Side-chain replacements in a nanobody against a STAS domain-containing protein

The target is a STAS domain-containing protein from the Bacteroidota/Chlorobiota group.

Target sequence: MMVSHQNAKAASIQLGTNVLGGADAVEFSTLVRELGDKGVTTLVIDMSNVQIMNSSGLGMLVASLSTMRKFGGTVKFAAVPEKVQTLLTMTHLNSVFQMYPTTQEALDSQ

Starting nanobody, numbered sequentially along the chain: QVQLQESGGGLVQAGGSLRLSCAASGSLDRIGGMGWYRQAPGKQREFVAISYGETTFYAGSVKGRFTISRDNAKNTVYLQMNSLEPEDTAVYYCNVLEGIELYWGQGTQVTVSA

Predicted complex (target, then binder):
């Protein structure tokens, strides 16, 4: 996972290829909390490298929305692959998360 | 493989309450979101609520009246339905995302009389 800061209030996390939960979920949760502690209120999850995601991986992304809301912020998705869009539709989470073609478009949105 | 069994449907007067249950069994290593949907006669199935981890989401039409909850030890999701209206009459279905597959229950009828 790779973190990029755009400014004091906005950051992105680029996910790896396999998003399956486990130890990655702990690392991701820690990063999200640290960003919120630093004042980040717009978090963009960049999925451009994602090849595989399952219910456990999606669960860690859902948890990040709850965490960011506690800091008065939100989570947006960028470059969501078709397989991940299918998981979002199957769970109705496609109506919960705002999705953008690129990380920059997500950061430029309000 | 996941099997789902719904219960708790029935006939209730407007203003009343019902609690639906949906128990999951089978291969449950990667249980993700568990949700409720409903289908009224002549209408498309519509989203009602989902519990995913410790987070919940609701359709606007039921927010404030319905509460989804979950017992992870029993792999069971509940839907507490309060202030029921005739428009809530439908077959209610639960589902679960496990791994990359979505599994559905057979549905339970809820009928709300005026």
């Amino acid at each position: 996972m790779m973190v990029s800061h755009q400014n004091a209030k906005a950051a992105s996390i680029q996910l790896g290829t396999n998003v399956l939960g486990g130890a990655d979920a702990v690392e991701f949760s820690t990063l999200v909390r640290e960003l919120g502690d630093k004042g980040v209120t717009t978090l963009v999850i960049d999925m451009s490298n994602v090849q595989i995601m399952n219910s456990s991986g999606l669960g860690m992304l859902v948890a990040s929305l709850s965490t960011m809301r506690k800091f008065g912020g939100t989570v947006k998705f960028a470059a969501v692959p078709e397989k991940v869009q299918t998981l979002l539709t199957m769970t109705h989470l496609n109506s919960v998360f705002q999705m953008y073609p690129t990380t920059q478009e997500a950061l430029d949105s309000q | 493989q996941v099997q789902l069994q719904e219960s708790g449907g029935g006939l209730v007067q407007a203003g009343g309450s019902l609690r639906l249950s949906c128990a999951a069994s089978g291969s449950l290593d990667r249980i993700g979101g568990m949700g409720w949907y409903r289908q009224a006669p002549g209408k498309q199935r519509e989203f009602v609520a989902i519990s995913y981890g410790e987070t919940t989401f609701y359709a606007g039409s039921v927010k404030g009246r319905f509460t989804i909850s979950r017992d992870n030890a029993k792999n069971t999701v509940y839907l507490q339905m309060n202030s029921l209206e005739p428009e809530d009459t439908a077959v209610y279905y639960c589902n679960v995302l496990e791994g990359i597959e979505l599994y559905w229950g057979q549905g339970t009828q809820v009928t709300v009389s005026a």

Every structure and outcome here is a computed prediction, untested by experiment.

Step 1. What does Y52W/I100D do to the binder's predicted affinity?

Result: Lowers it sharply. In CDR2, Tyr52 hydrogen-bonds to the backbone of target Ser55 and lies against target Leu58, Gly59, Val62 and Leu93. Tryptophan keeps the packing but loses the bond. In CDR3, Asp100 trades contact with target Asn54 for a salt bridge to target Lys83, while binder Gly99 loses its backbone-to-backbone bond with target Ser55. The lost bonds may outweigh the new charge pair.

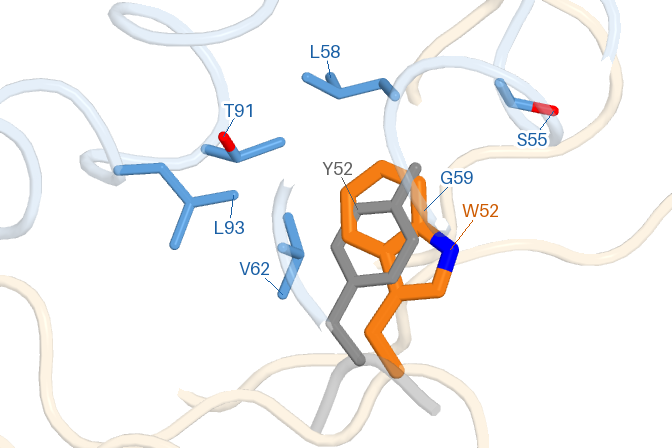
Y52W, with the old side chain gray, the new one orange, and target residues including Ser55, Leu58 and Val62 blue. The close-ups each come from a single predicted structure, whose polar contacts are dashed; the discussion ignores those that don't recur across predictions.

Step 2. Does R30E/T55L bring about stronger predicted binding than the starting design has?

Result: Yes, stronger, and both replacements are carried forward. In CDR1, Glu30 keeps the backbone hydrogen bond that arginine makes to target Ser55. In CDR2, Leu55 retains threonine's contact with target Val62 and also reaches target Val96. A longer nonpolar side chain plausibly suits these valines, though either replacement could account for the gain.

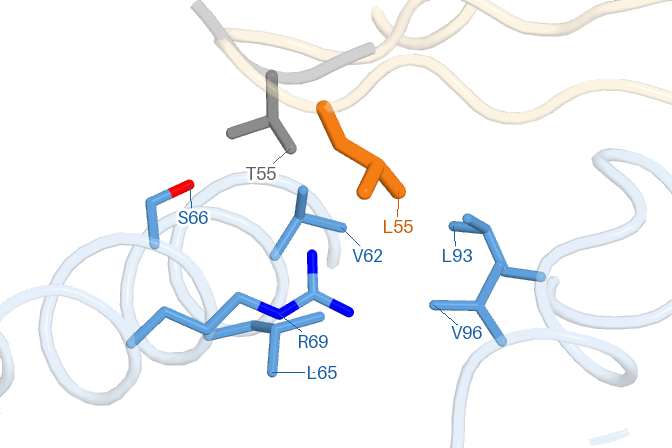
T55L beside target Val62, Leu65 and Val96.

Step 3. Predicted gain, loss or no change from Y52F/E101D?

Result: A large loss. Phe52 keeps most of the ring's packing but has no hydroxyl to bond with target Ser55. CDR3 residue 101 only grazes target Met90 in either form, so the missing hydroxyl seems the likelier cause.

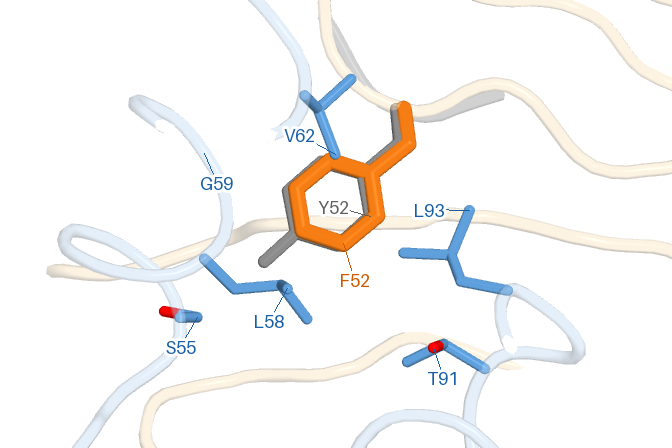
Y52F beside target Ser55, Leu58 and Val62.

Step 4. Does Y52F/L97I give better predicted affinity than the best design so far has?

Result: No, much poorer. Phe52 loses the hydrogen bond and touches only target Leu58 and Gly59. In CDR3, Ile97 stays against target Leu87 and Thr91 but leaves target Ser55, to which binder Glu30 also loses its backbone bond. A looser hold around that serine may explain the drop.

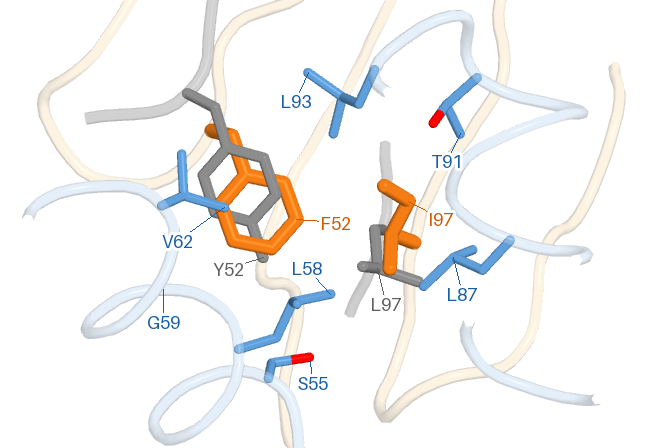
Y52F/L97I with target Ser55, Leu58, Leu87 and Thr91.

Step 5. Does the G32Y/Y52V variant enhance predicted binding?

Result: No, it greatly reduces it. The binder cannot be placed reliably, so its new contacts are unknown. A bulky ring replacing CDR1 Gly32, close to target Ser55, may crowd the interface, and valine lacks both the ring and the hydroxyl of binder Tyr52.

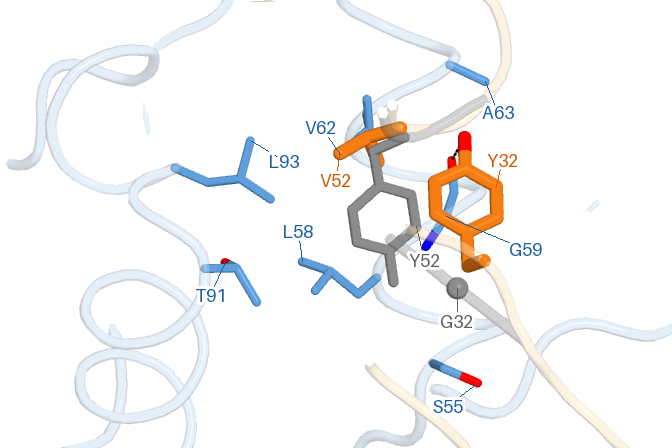
G32Y/Y52V with target Ser55, Gly59 and Val62.

Step 6. Is E30L/L102Y predicted to bind more strongly than the best design so far?

Result: No, far more weakly. Before the change, binder Glu30 bonds through its backbone to target Ser55, and CDR3 Leu102 rests on target Met90. The variant's position on the target is too uncertain for contacts to explain the loss.

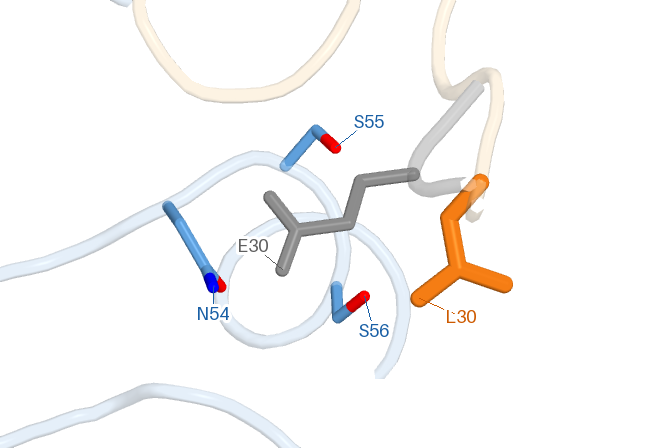
E30L beside target Asn54, Ser55 and Ser56.

Step 7. What does Y52E/L97M do to predicted affinity?

Result: Lowers it greatly. No dependable bound arrangement emerges. Glutamate would bring a charge to the largely nonpolar patch under binder Tyr52, probably at a cost, and flexible methionine may fit target Leu87 and Thr91 less well than leucine.

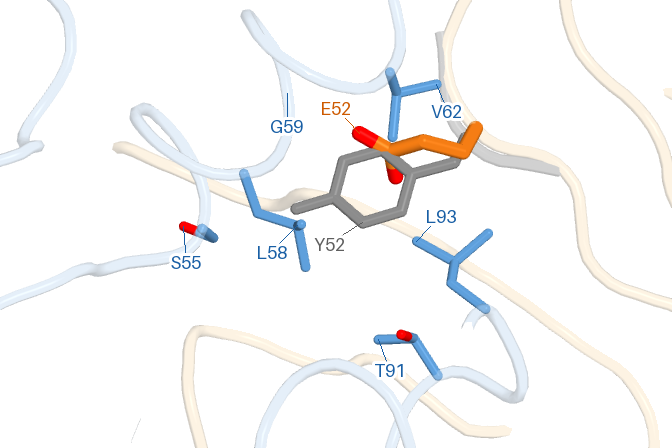
Y52E, laid onto the earlier design's pose, near target Leu58, Val62 and Leu93.

Step 8. Does Y52W/I100D, now added to R30E/T55L, bring about stronger predicted binding?

Result: No; it roughly matches the best design so far and is not kept. Trp52 again loses the hydrogen bond but covers the same target patch. Asp100 leaves target Asn54 and forms no salt bridge. Unlike in step 1, binder Gly99 keeps its backbone pairing with target Ser55, which may be why the same replacements are tolerated here.

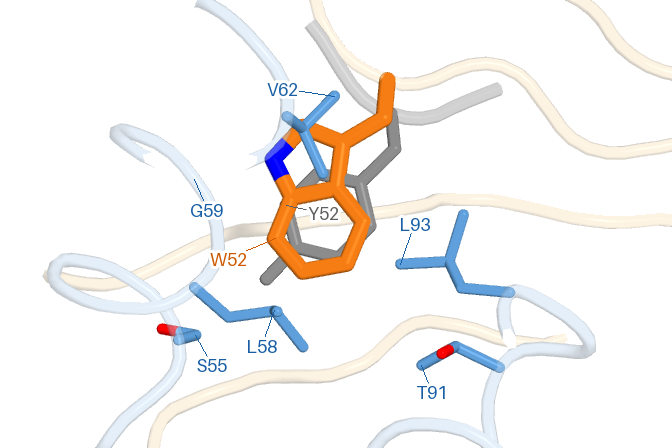
Y52W with target Ser55, Val62, Thr91 and Leu93.

Step 9. Gain, loss or no change in predicted binding from L55D/I100S?

Result: Loss. Asp55 gains a hydrogen bond to target Ser66 but gives up target Val96. Ser100 bonds to the backbone of target Met53 but no longer lies against target Asn54. The new polar bonds apparently do not repay the lost packing.

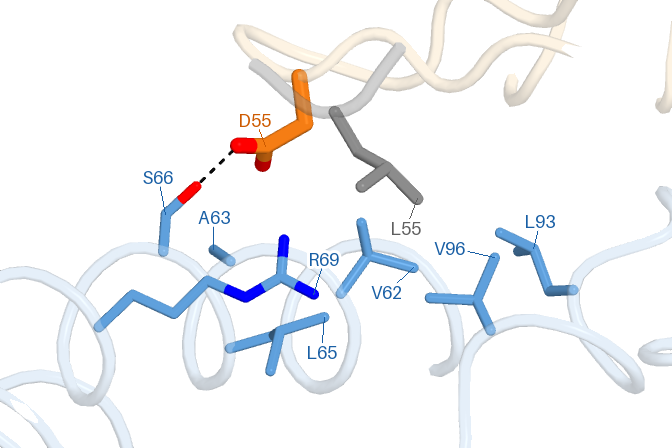
L55D beside target Val62, Ser66 and Val96.

Step 10. Does I50L/E101I give the binder better predicted affinity?

Result: No, about equal, and neither replacement is kept. In CDR2, residue 50 goes from brushing target Thr91 to resting against target Leu93, while binder residue 101 stays at the fringe of target Met90. Binder Leu55 and Phe57 swap some contacts for others, with no evident net benefit.

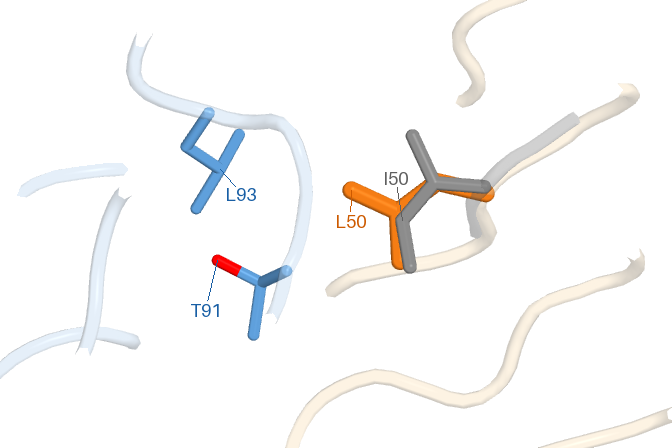
I50L beside target Thr91 and Leu93.

Step 11. Is the G32E/N95D variant expected to enhance binding?

Result: No, predicted binding falls steeply, and the modelled complex is unreliable. Binder Gly32 and CDR3 Asn95 originally only skim target Ser55 and Met90, respectively. Such light contacts do not explain the loss; the new charges might disturb the binder's loops.

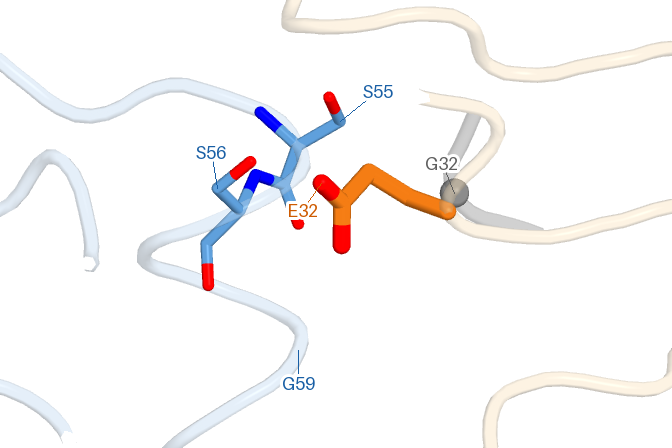
G32E, laid onto the earlier design's pose, near target Ser55, Ser56 and Gly59.

Step 12. Is Y52M/F57T a stronger predicted binder than the best design so far?

Result: No, much weaker. Met52 loses the bond to target Ser55 and contact with target Gly59 and Thr91. In CDR2, Phe57 spans target His92, Ser95 and Val96, whereas threonine reaches only the valine. Removing both rings probably leaves this surface poorly covered.

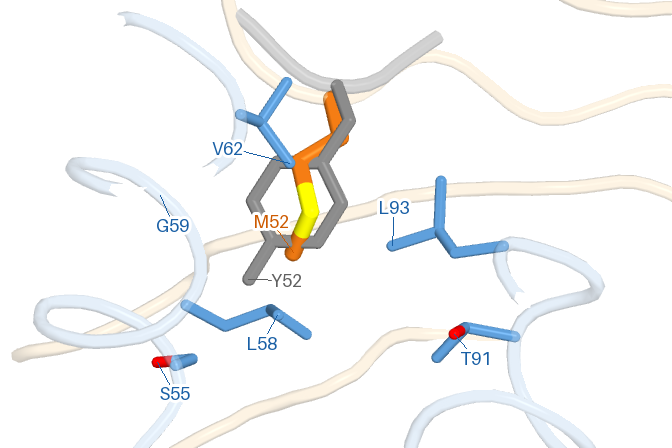
Y52M with target Ser55, Gly59 and Thr91.

Step 13. What does E98D/I100Q do to predicted affinity?

Result: Raises it, and both replacements are carried forward. Gln100 lies against target Asn54, as isoleucine does, and adds a hydrogen bond to the backbone of target Met53. Glutamine seems long enough to pack and bond together, where serine only bonds. CDR3 residue 98 hardly meets target Ser55 in either form, but it may still contribute.

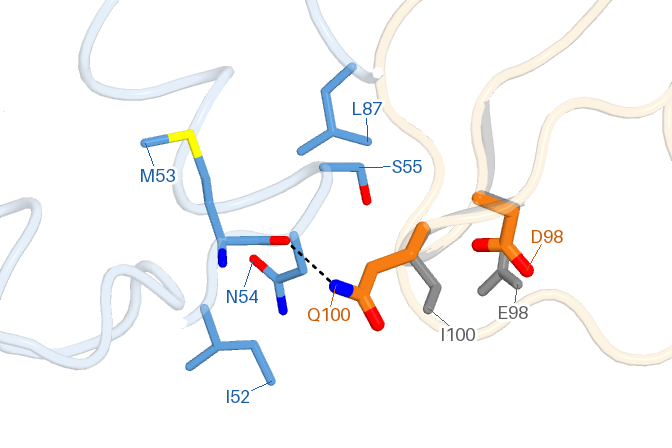
E98D/I100Q with target Met53, Asn54 and Ser55.

Step 14. Does Y52W/L102V bring about stronger predicted binding than the new best design has?

Result: No, it weakens greatly. Trp52 adds contact with target Thr91 but forfeits the bond to target Ser55, while Val102 still meets target Met90. Binder Leu55 leaves target Val96, and binder Phe57 leaves target His92 and Ser95, suggesting that the larger ring shifts CDR2 in this design.

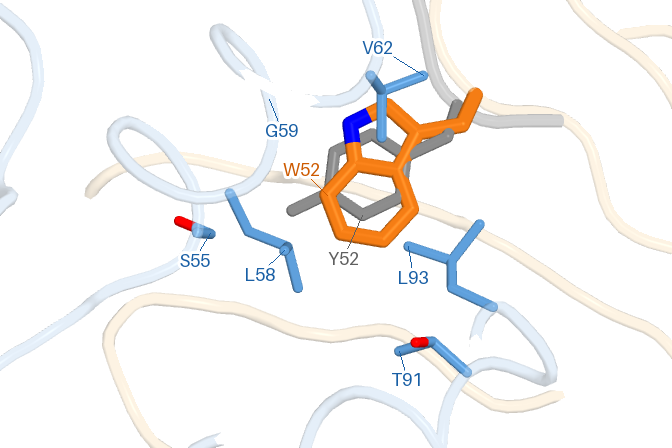
Y52W beside target Ser55, Thr91 and Leu93.

Step 15. Predicted gain, loss or no change from Y52W/L102A?

Result: A large loss. Ala102 still touches target Met90, but the same CDR2 contacts disappear as in step 14. A new hydrogen bond from binder Glu54 to target Ser66 apparently cannot compensate.

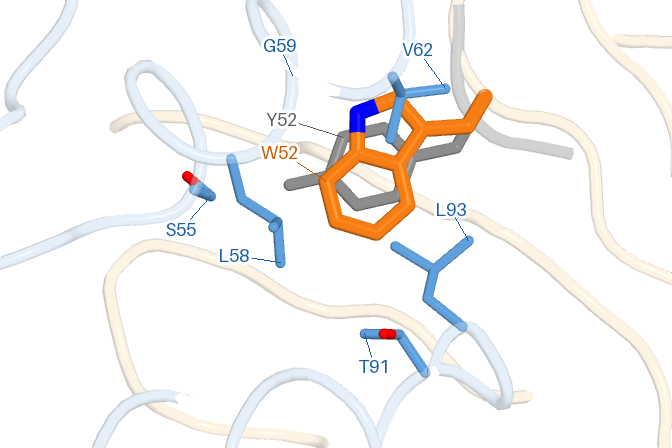
Y52W beside target Leu58, Gly59 and Val62.

Step 16. Does Y52F/G99L give better predicted affinity than the best design so far has?

Result: No, far poorer. In CDR3, Leu99 preserves glycine's backbone bonds to target Ser55 and adds contact with target Asn54. However, Phe52 cannot bond to that serine, and binder Glu54 loses a salt bridge with target Lys70. These polar links may matter more than the added packing.

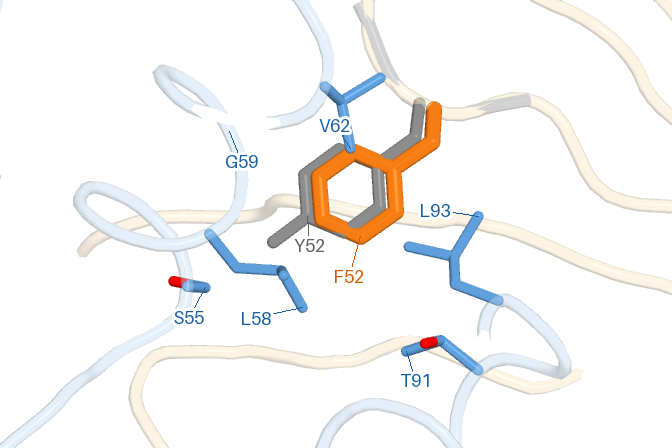
Y52F with target Ser55, Val62 and Thr91.

Step 17. Does the Y52W/L102N variant enhance predicted binding?

Result: No, it reduces it sharply. Asn102 keeps contact with target Met90 and bonds to its backbone, yet the CDR2 losses of steps 14 and 15 recur. The shared tryptophan is a natural suspect, but all these variants also remove binder Leu102, which the tolerated variant in step 8 retains.

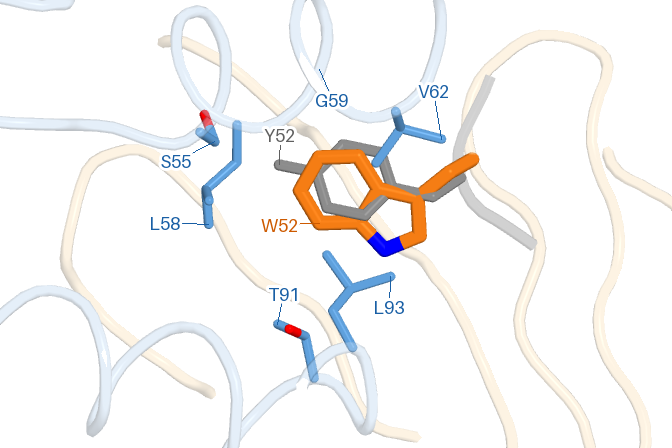
Y52W with target Ser55, Leu58 and Leu93.

Step 18. Is L55I/N95G predicted to be a stronger binder than the best design so far?

Result: No, far weaker. Ile55 touches target Val62 but misses target Val96. Gly95 makes no lasting contact with the target, and nearby binder Leu97 slips off target Leu87. Isoleucine's different branching may shorten its reach, and glycine may loosen CDR3.

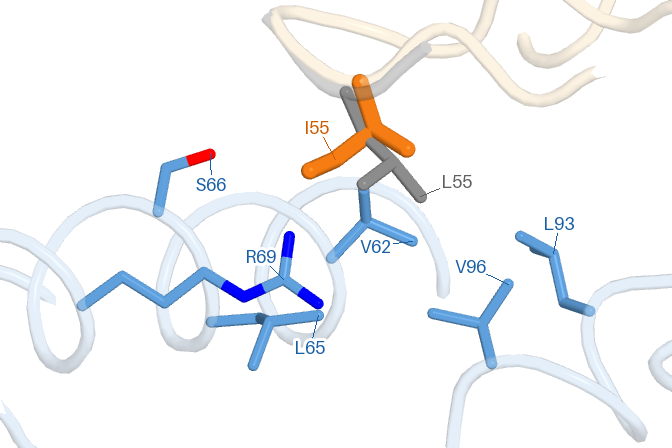
L55I beside target Val62, Leu65 and Val96.

The best design overall comes from step 13. It carries R30E/T55L/E98D/I100Q, has a confidently modelled interface, and is predicted to bind far better than the start.

Final sequence: QVQLQESGGGLVQAGGSLRLSCAASGSLDEIGGMGWYRQAPGKQREFVAISYGELTFYAGSVKGRFTISRDNAKNTVYLQMNSLEPEDTAVYYCNVLDGQELYWGQGTQVTVSA

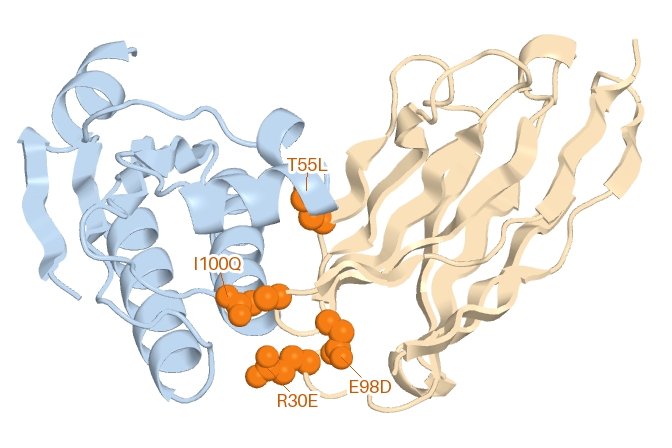
The final complex, with the target pale blue, the binder pale orange and the side chains changed by R30E/T55L/E98D/I100Q as orange spheres.

The predictions favor a binder that surrounds target Met53, Asn54 and Ser55 with hydrogen bonds, supplied here by Glu30, Tyr52, Gln100 and the backbone of Gly99. Binder position 52 is best served by tyrosine, which offers both a ring and a hydroxyl, and position 100 by a polar side chain long enough to pack. Along the target's helices, the predictions favor nonpolar cover: binder Leu55 on target Val62 and Val96, binder Phe57 on target Ser95 and Val96, binder Leu97 on target Leu87 and Thr91, and binder Leu102 on target Met90. Framework Phe47 joins Phe57 against target His92, and binder Glu54 pairs with target Lys70.

Because the replacements come in pairs, advice on any single position is an inference. With that limit, the predictions argue against replacing binder Tyr52, where tryptophan at best breaks even, and against trading away packing for an extra polar bond. They also favor leaving binder Leu102, Gly32 and Asn95 alone, even though the last two scarcely meet the target.